The starting design is a 69-residue minibinder modelled against 4-oxalocrotonate tautomerase from Pseudomonadota. All structures and binding outcomes here are computed, not measured.

Target sequence: MPGITLKISGEPNLDLIHSIVPKLTTLTCELLEKRPDQTLVMVQFLPHAQWFIDSRSLAQQGLNSFRLEVTITDETNTKAQKARFLREAFELLATEIGNVHAHSNIHVIDCRASAYGYGGLSQEYKLHHPYSPDSPRPA

Starting binder: HLPFPEQLEAILRWARYDFRGGVAALDRLIAAVEDDPAQYYRAKRAQVRRANLLEDLEEEVARRRRGEP

Backbone model:
Amino acid sequence: MPGITLKISGEPNLDLIHSIVPKLTTLTCELLEKRPDQTLVMVQFLPHAQWFIDSRSLAQQGLNSFRLEVTITDETNTKAQKARFLREAFELLATEIGNVHAHSNIHVIDCRASAYGYGGLSQEYKLHHPYSPDSPRPA
Amino acid sequence: HLPFPEQLEAILRWARYDFRGGVAALDRLIAAVEDDPAQYYRAKRAQVRRANLLEDLEEEVARRRRGEP
Repeated sequence: MPGITLKISGEPNLDLIHSIVPKLTTLTCELLEKRPDQTLVMVQFLPHAQWFIDSRSLAQQGLNSFRLEVTITDETNTKAQKARFLREAFELLATEIGNVHAHSNIHVIDCRASAYGYGGLSQEYKLHHPYSPDSPRPA
Repeated sequence: HLPFPEQLEAILRWARYDFRGGVAALDRLIAAVEDDPAQYYRAKRAQVRRANLLEDLEEEVARRRRGEP
């Protein structure tokens, strides 16, 4: 189950959210071999005056930025998969948002299967019970 | 006889000193679990660790060709 948190600089923009979320979900699931129906996305906006890089606000710099965090089950994706995701997710977000600071960042967070889950069950439990409704299946 | 997580870590430590022997043992560990749906996560973990191990070797070879320590 990927958990995705995306922070975008500026005012709330539903058109931008509706453009990004399907593309980000597809990219994450294709590159990291995850299921769309198990992918959670939350999007937040933070004003440019409250977002700092090099101790200067984005308002002072005249730039946009983002921070993407993707939580996945540890040891289910290779270094190569993660490296490709970092490149392509940055390109996607930079294109959709425009005028982004080069230090906008993406974190792939490996989480131990026993330490997270959804629907009240751990990922470890679901991986050991392949026939439950929520169990992942090999691609 | 060790539990699966400890077997995996022992094989990966072995590969640091005997790469061919370690990879051969890792391939046997993967083969033992890869066709069992109840062991999907074990197979996946071992396969991912194998892929990272090979990539680390390729990076080390490339670094030596560039003359870096």

The binder lays its third helix against the target. Along that helix, Tyr40 rests on target Leu127, while Tyr41 sits among target Thr73, Thr76, Ala113 and Leu127 and hydrogen-bonds to the backbone of target Asp74. Binder Lys44 pairs with target Glu33, Val48 covers the target loop from Glu75 to Thr78, and Arg45 and Arg49 both form salt bridges with target Glu75. Farther along, binder Asn52 and Asp56 meet target Lys79. From the binder's first helix, Glu9 brings a like charge near target Glu75.

Each step mutates the working design, meaning the best binder so far.

Step 1. Binder Asn52 lies against target Lys79 and hydrogen-bonds to its backbone. What is the expected binding outcome of Asn52Asp?

Prediction: Probably improved binding, so Asp52 joins the working design. It keeps the Lys79 contacts and adds packing against target Thr78, while binder Arg49 now also packs against target Glu75. A carboxylate plausibly suits this spot because it accepts hydrogen bonds well and complements the nearby lysine.

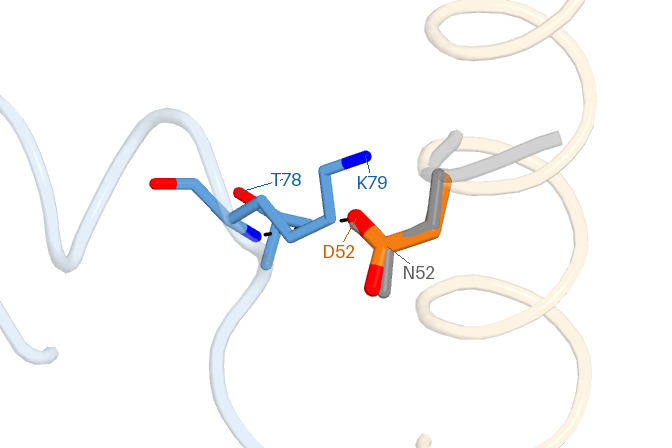
Asn52Asp beside target Thr78 and Lys79, with the old side chain gray, the new one orange and target residues blue. Each close-up shows one of several predicted models, with close polar atoms joined by dashes; the description keeps to bonds found in a majority of the models.

Step 2. Binder Arg49 rests against target Glu75 in a salt bridge. Would the Arg49Glu variant be preferred over the working design?

Prediction: No, the working design is expected to bind far better. The variant has no reliable placement on the target. Reversing the charge probably turns attraction to Glu75 into repulsion.

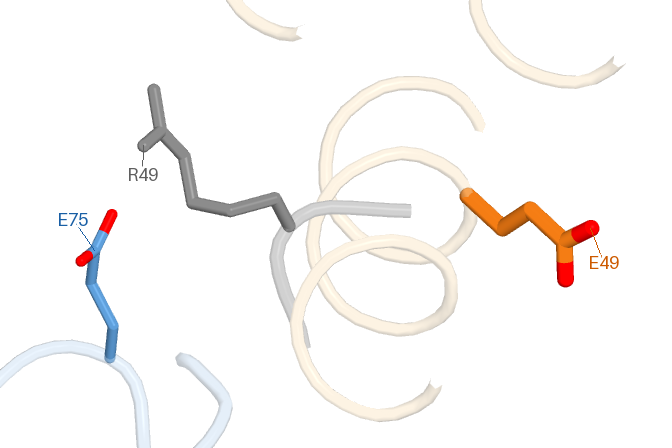
Arg49Glu overlaid on the earlier design's pose, with target Glu75.

Step 3. Binder Arg49 pairs with target Glu75, and binder Asp56 with target Lys79. Is Arg49Asn + Asp56Tyr expected to enhance or reduce affinity?

Prediction: Expected to reduce it greatly, leaving the binding arrangement uncertain. Neither neutral replacement can form a salt bridge, a likely cause, though their separate costs are unknown.

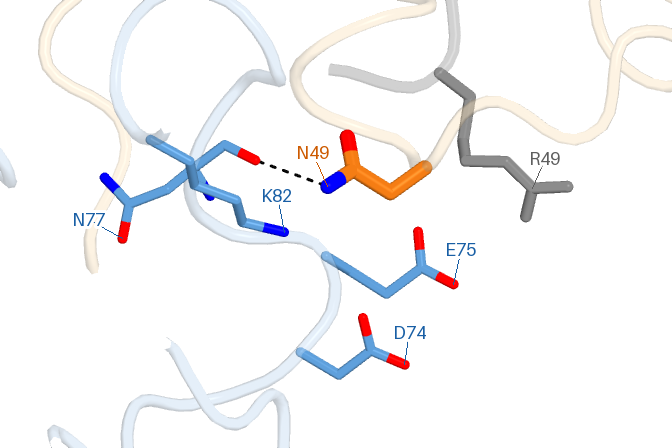
Arg49Asn with target Asp74, Glu75, Asn77 and Lys82.

Step 4. Binder Arg45 packs against target Glu75 and pairs with its charge. Is the effect of Arg45Lys on affinity enhancing, neutral or detrimental?

Prediction: Detrimental, and no dependable complex emerges. Lysine keeps the positive charge, so the position may depend on arginine's reach or on its broad guanidinium group, which can grip both oxygens of a carboxylate.

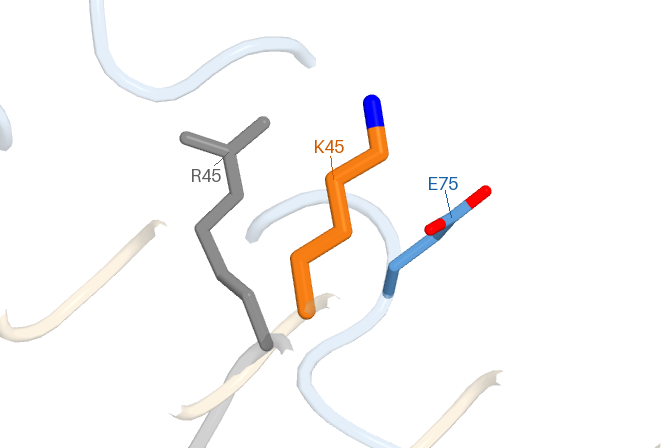
Arg45Lys next to target Glu75.

Step 5. Binder Asp52 touches target Thr78 and Lys79 and hydrogen-bonds to the latter's backbone. How is Asp52Thr expected to affect binding?

Prediction: Probably much diminished binding. The new contacts cannot be assigned, but threonine is uncharged and branches close to the backbone, which may leave its oxygen poorly placed for that hydrogen bond.

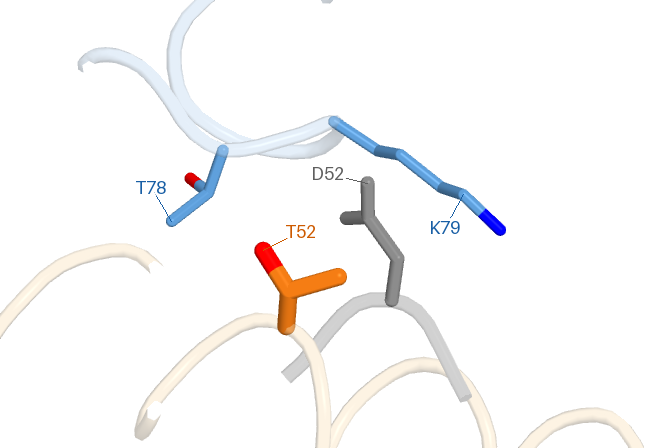
Asp52Thr with target Thr78 and Lys79.

Step 6. In the working design, Tyr41 nestles among target Thr73, Thr76, Ala113, Leu127 and His128. Would Tyr41Ser be preferred for engaging the target?

Prediction: No, the working design is predicted to bind far better. The variant's position is unresolved. Serine retains a hydroxyl but is probably too short to span the surface that the ring covers.

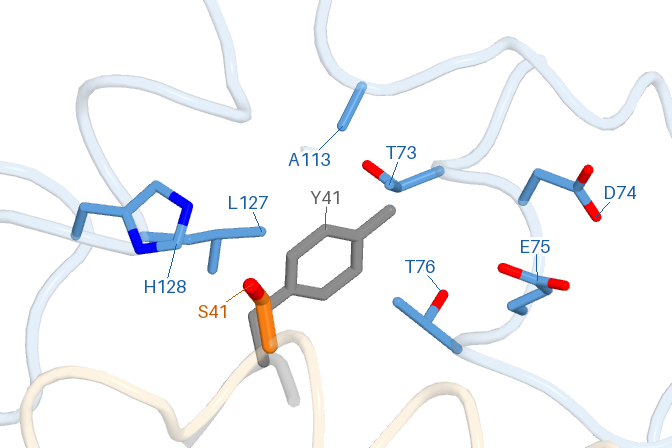
Tyr41Ser amid target residues including Thr73, Thr76, Ala113, Leu127 and His128.

Step 7. Tyr41Arg puts a long, charged side chain in place of the same binder ring, by target Ala113 and Leu127. Is it expected to raise or lower affinity?

Prediction: Expected to lower it sharply, with no trustworthy fit. Length alone seems insufficient, and a flexible cation may be a poor match for this partly nonpolar patch.

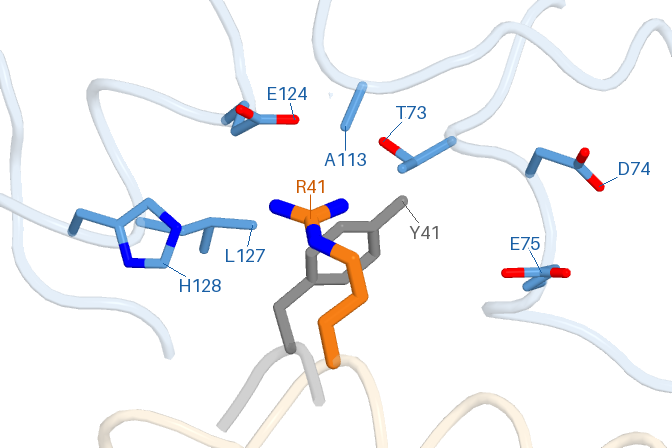
Tyr41Arg with target residues including Thr73, Ala113, Glu124, Leu127 and His128.

Step 8. Binder Glu9 lies near the like charge of target Glu75, and binder Tyr41 covers the patch around target Ala113. How should Glu9Arg + Tyr41Arg be classified: enhancing, neutral or detrimental?

Prediction: Strongly detrimental, and the modelled complex is again doubtful. Tyr41Arg alone carries a large penalty, and any relief of repulsion at position 9 fails to rescue it. The value of Glu9Arg by itself stays unknown.

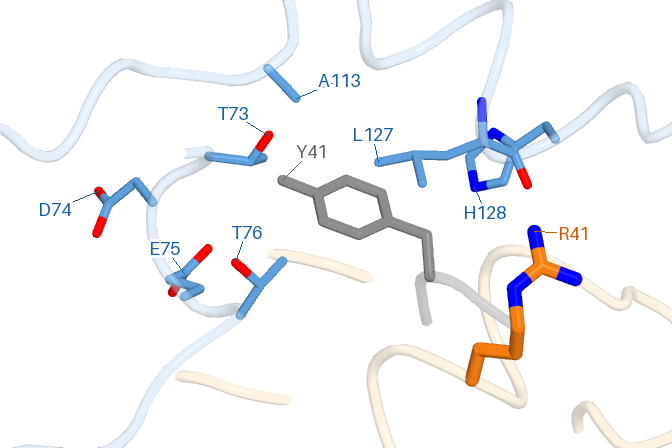
Tyr41Arg superimposed on the earlier design's pose, near target Thr73, Thr76, Ala113, Leu127 and His128.

Step 9. Tyr41Phe removes only the hydroxyl from the binder ring that touches target Thr73, Leu127 and their neighbours. What binding outcome is expected?

Prediction: Probably diminished binding, without a settled placement. The hydroxyl appears to matter. Tyr41 hydrogen-bonds to the backbone of target Asp74 in the starting design, but that bond is not evident in the working design, so it is only a tentative explanation.

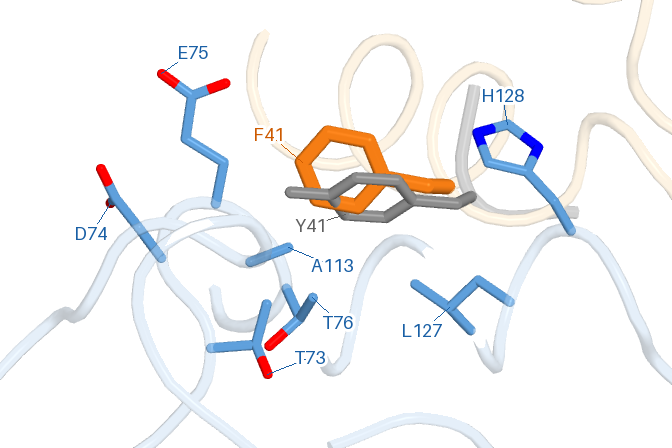
Tyr41Phe among target residues including Thr73, Asp74, Ala113 and Leu127.

Step 10. Tyr41Asp substitutes a short acid for the binder ring lying against target Thr76, Ala113 and His128. Would this variant be favored over the working design?

Prediction: No, the working design should bind better, and the variant's contacts are uncertain. Lost ring packing is a plausible cause. The contacts do not explain why aspartate costs less than serine or arginine.

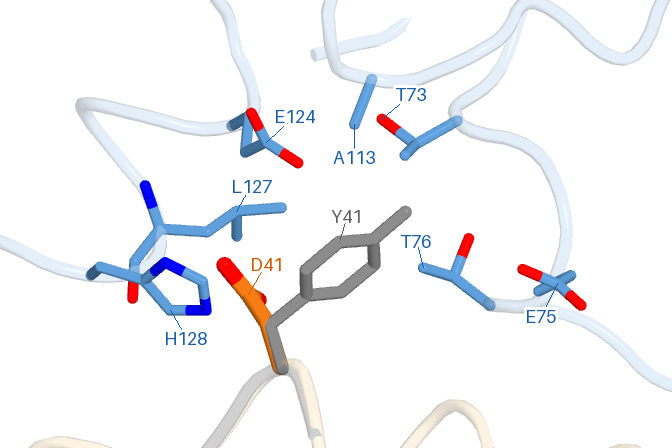
Tyr41Asp laid over the earlier design's pose, with target Thr73, Thr76, Ala113, Leu127 and His128 among those drawn.

Step 11. Binder Lys44 pairs with target Glu33 and touches target Thr76, while binder Arg45 pairs with target Glu75. Is Lys44Leu + Arg45Ser expected to be affinity-enhancing or affinity-reducing?

Prediction: Expected to be strongly reducing, with no clear docking arrangement. Removing adjacent positive charges probably deprives the target's acids of partners, although neither mutation is isolated here.

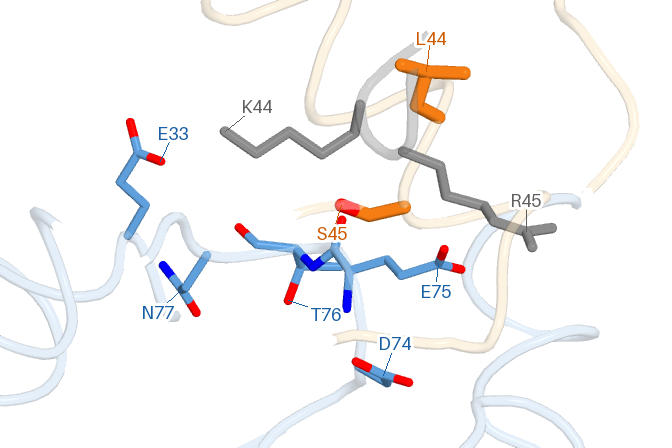
Lys44Leu + Arg45Ser overlaid on the earlier design's pose, with target Glu33 and Asp74 through Asn77.

Step 12. Trp14, in the binder's first helix, makes no consistent contact with the target. Is Trp14Arg enhancing, neutral or detrimental for affinity?

Prediction: Detrimental, and the binder cannot be placed reliably. Interface contacts do not explain this. The tryptophan may help support the binder's own fold.

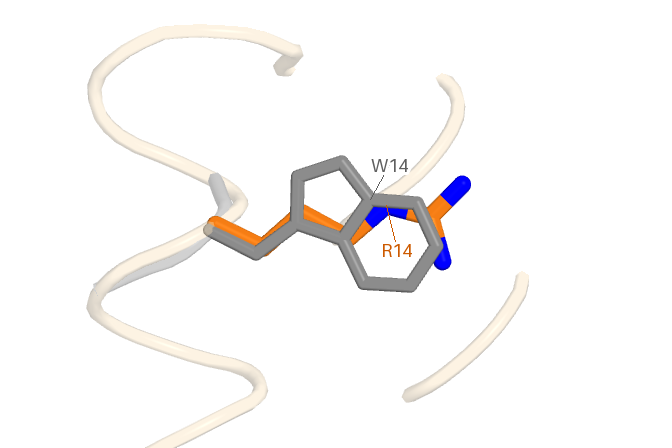
Trp14Arg superimposed on the earlier design's pose, with no target residue near enough to draw.

Step 13. Arg45Glu reverses the charge of a binder residue that forms a salt bridge with target Glu75. What is the expected effect on binding?

Prediction: Probably diminished binding, with an ill-defined complex. Facing acids would likely repel. Since lysine also falls short here, the preference seems to involve arginine's shape as well as its charge.

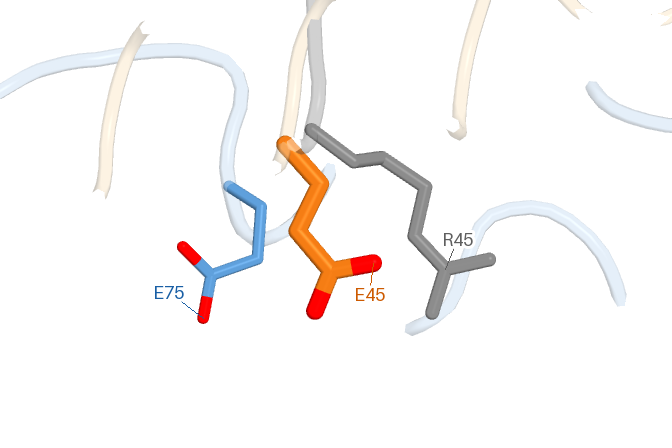
Arg45Glu beside target Glu75.

Step 14. Binder Arg42 only grazes target His128, and binder Glu55 brushes target Lys79 and Ala80. Would Arg42Pro + Glu55Lys be preferred over the working design?

Prediction: No, computed binding strongly favors the working design, and the variant finds no convincing fit. Proline may distort the third helix next to Tyr41, and the new lysine may repel target Lys79. Either or both could be responsible.

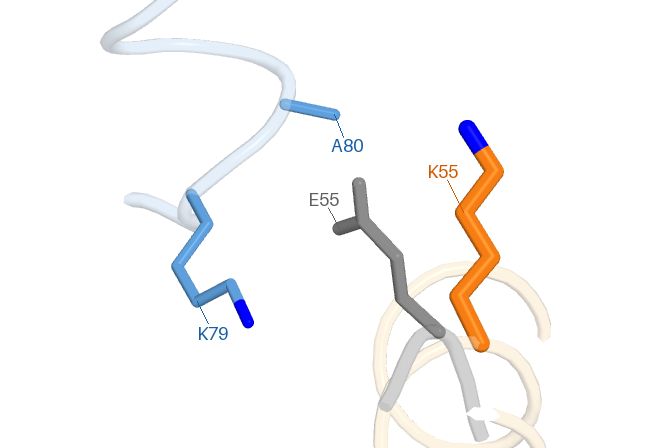
Glu55Lys laid over the earlier design's pose, with target Lys79 and Ala80.

Step 15. Binder Asp56 forms a salt bridge with target Lys79. Is Asp56Pro expected to strengthen or weaken binding?

Prediction: Expected to weaken it greatly, leaving the interface unresolved. Proline has neither the negative charge nor the backbone amide hydrogen that a helix uses, so it could cost both the salt bridge and local structure.

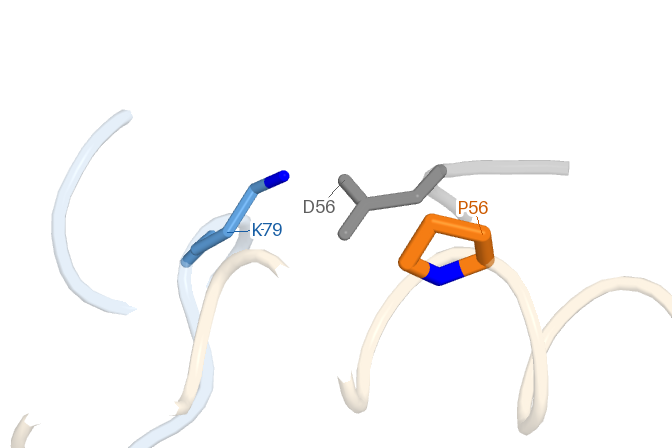
Asp56Pro overlaid on the earlier design's pose, next to target Lys79.

Step 16. Binder Tyr40 rests against target Leu127. Which describes the effect of Tyr40Ala on affinity: enhancing, neutral or detrimental?

Prediction: Strongly enhancing, and Ala40 is carried forward with Asp52. The alanine packs against target Pro138 instead of Leu127. A small side chain may make room for the target's C-terminal tail, and alanine also favors helix formation. Neighbouring tyrosines can evidently play very different roles.

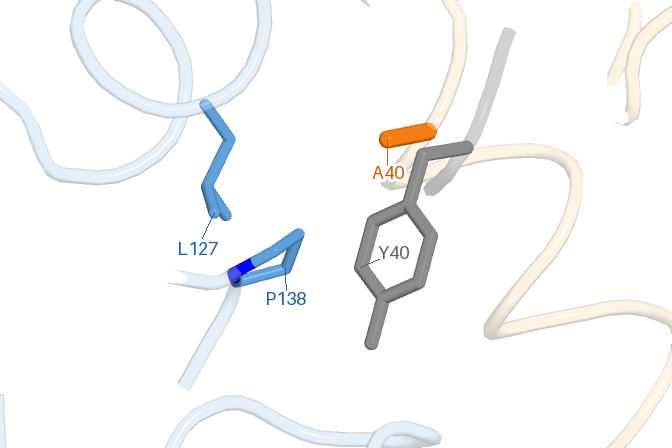
Tyr40Ala with target Leu127 and Pro138.

Step 17. Pro37, in a binder loop, lightly touches target Pro130, while binder Arg49 still pairs with target Glu75. What outcome is expected from Pro37Tyr + Arg49Tyr?

Prediction: Probably much diminished binding, with no dependable arrangement. Losing the salt bridge is a likely contributor, consistent with the other Arg49 replacements, but the loop mutation may also cost something.

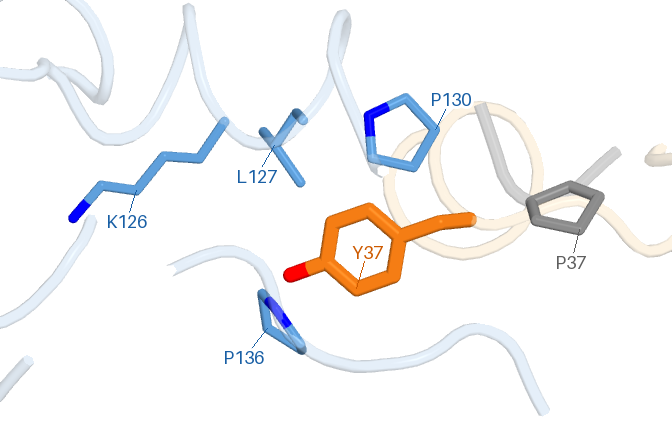
Pro37Tyr with target Lys126, Leu127, Pro130 and Pro136.

Step 18. Leu8, in the binder's first helix, makes only marginal contact with target Glu75. Would Leu8Asn engage the target better than the working design?

Prediction: No, the working design is expected to bind far better. Asn8 has no lasting target contact. Elsewhere in the binder, Arg45 loses its salt bridge to target Glu75, Arg49 loses its packing there, and Glu9 is no longer close to it. Leucine may brace the helices so that the arginines line up with their partner.

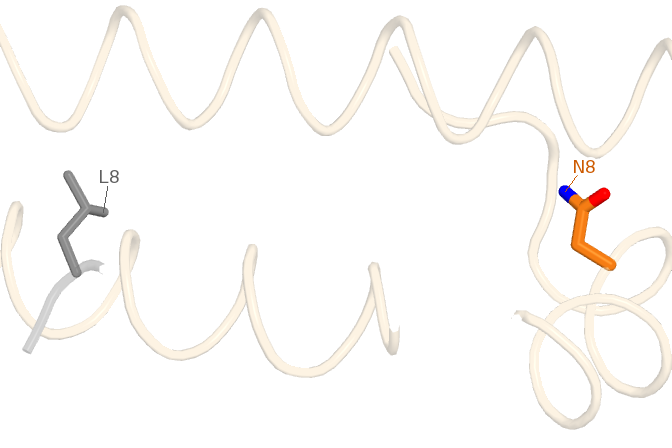
Leu8Asn with the old binder laid onto the new pose and no target residue close enough to draw.

Step 19. Binder Arg42 skims target His128, and binder Leu57 has no regular contact with the target. Is Arg42Asn + Leu57His expected to enhance or reduce affinity?

Prediction: Expected to enhance it, and both mutations are kept. Asn42 still only brushes His128, and His57 makes no persistent target contact. The contacts therefore do not explain the gain, and neither mutation can be credited alone.

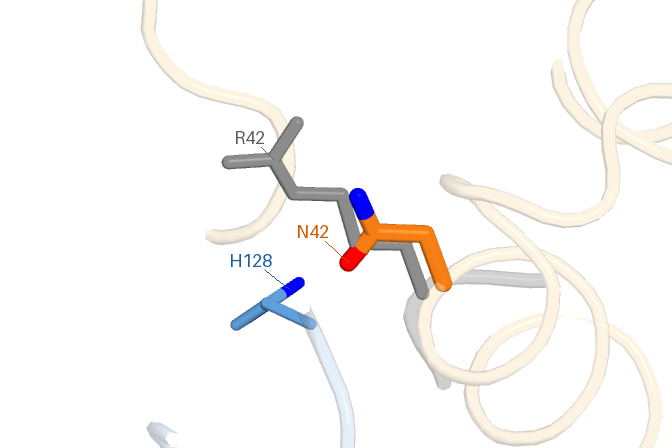
Arg42Asn beside target His128.

The best design in the series carries Tyr40Ala + Arg42Asn + Asn52Asp + Leu57His. It is predicted to bind far better than the start, with a confidently modelled interface.

Final binder: HLPFPEQLEAILRWARYDFRGGVAALDRLIAAVEDDPAQAYNAKRAQVRRADLLEDHEEEVARRRRGEP

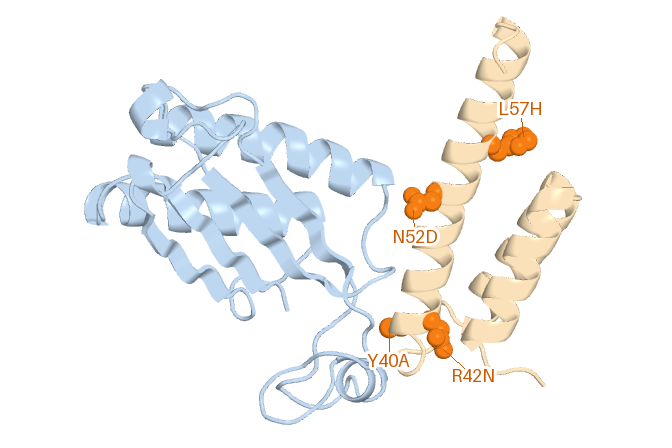
The whole final complex, with the target pale blue, the binder pale orange and side chains that differ from the start as orange spheres.

For this target, the predictions favor a helix whose charges complement the surface beneath it. Binder Arg45 and Arg49 pair with target Glu75, and even lysine is a poorer choice at 45. Binder Lys44 pairs with target Glu33, while Val48, never varied here, covers the target loop from Glu75 to Thr78. Near target Lys79 the preference turns acidic, with binder Asp52 bonding to its backbone and Asp56 pairing with its side chain.

At the helix's other end, the predictions favor tyrosine at binder position 41, against target Thr73, Ala113 and Leu127, over every replacement tried. Next to it they favor a small side chain at 40, against target Pro138. They disfavor removing or reversing the paired charges and putting polar residues in place of binder Leu8 or Trp14, which may support the interface indirectly. Proline in the binding helix also looks best avoided, although its effect is entangled here with changes in charge.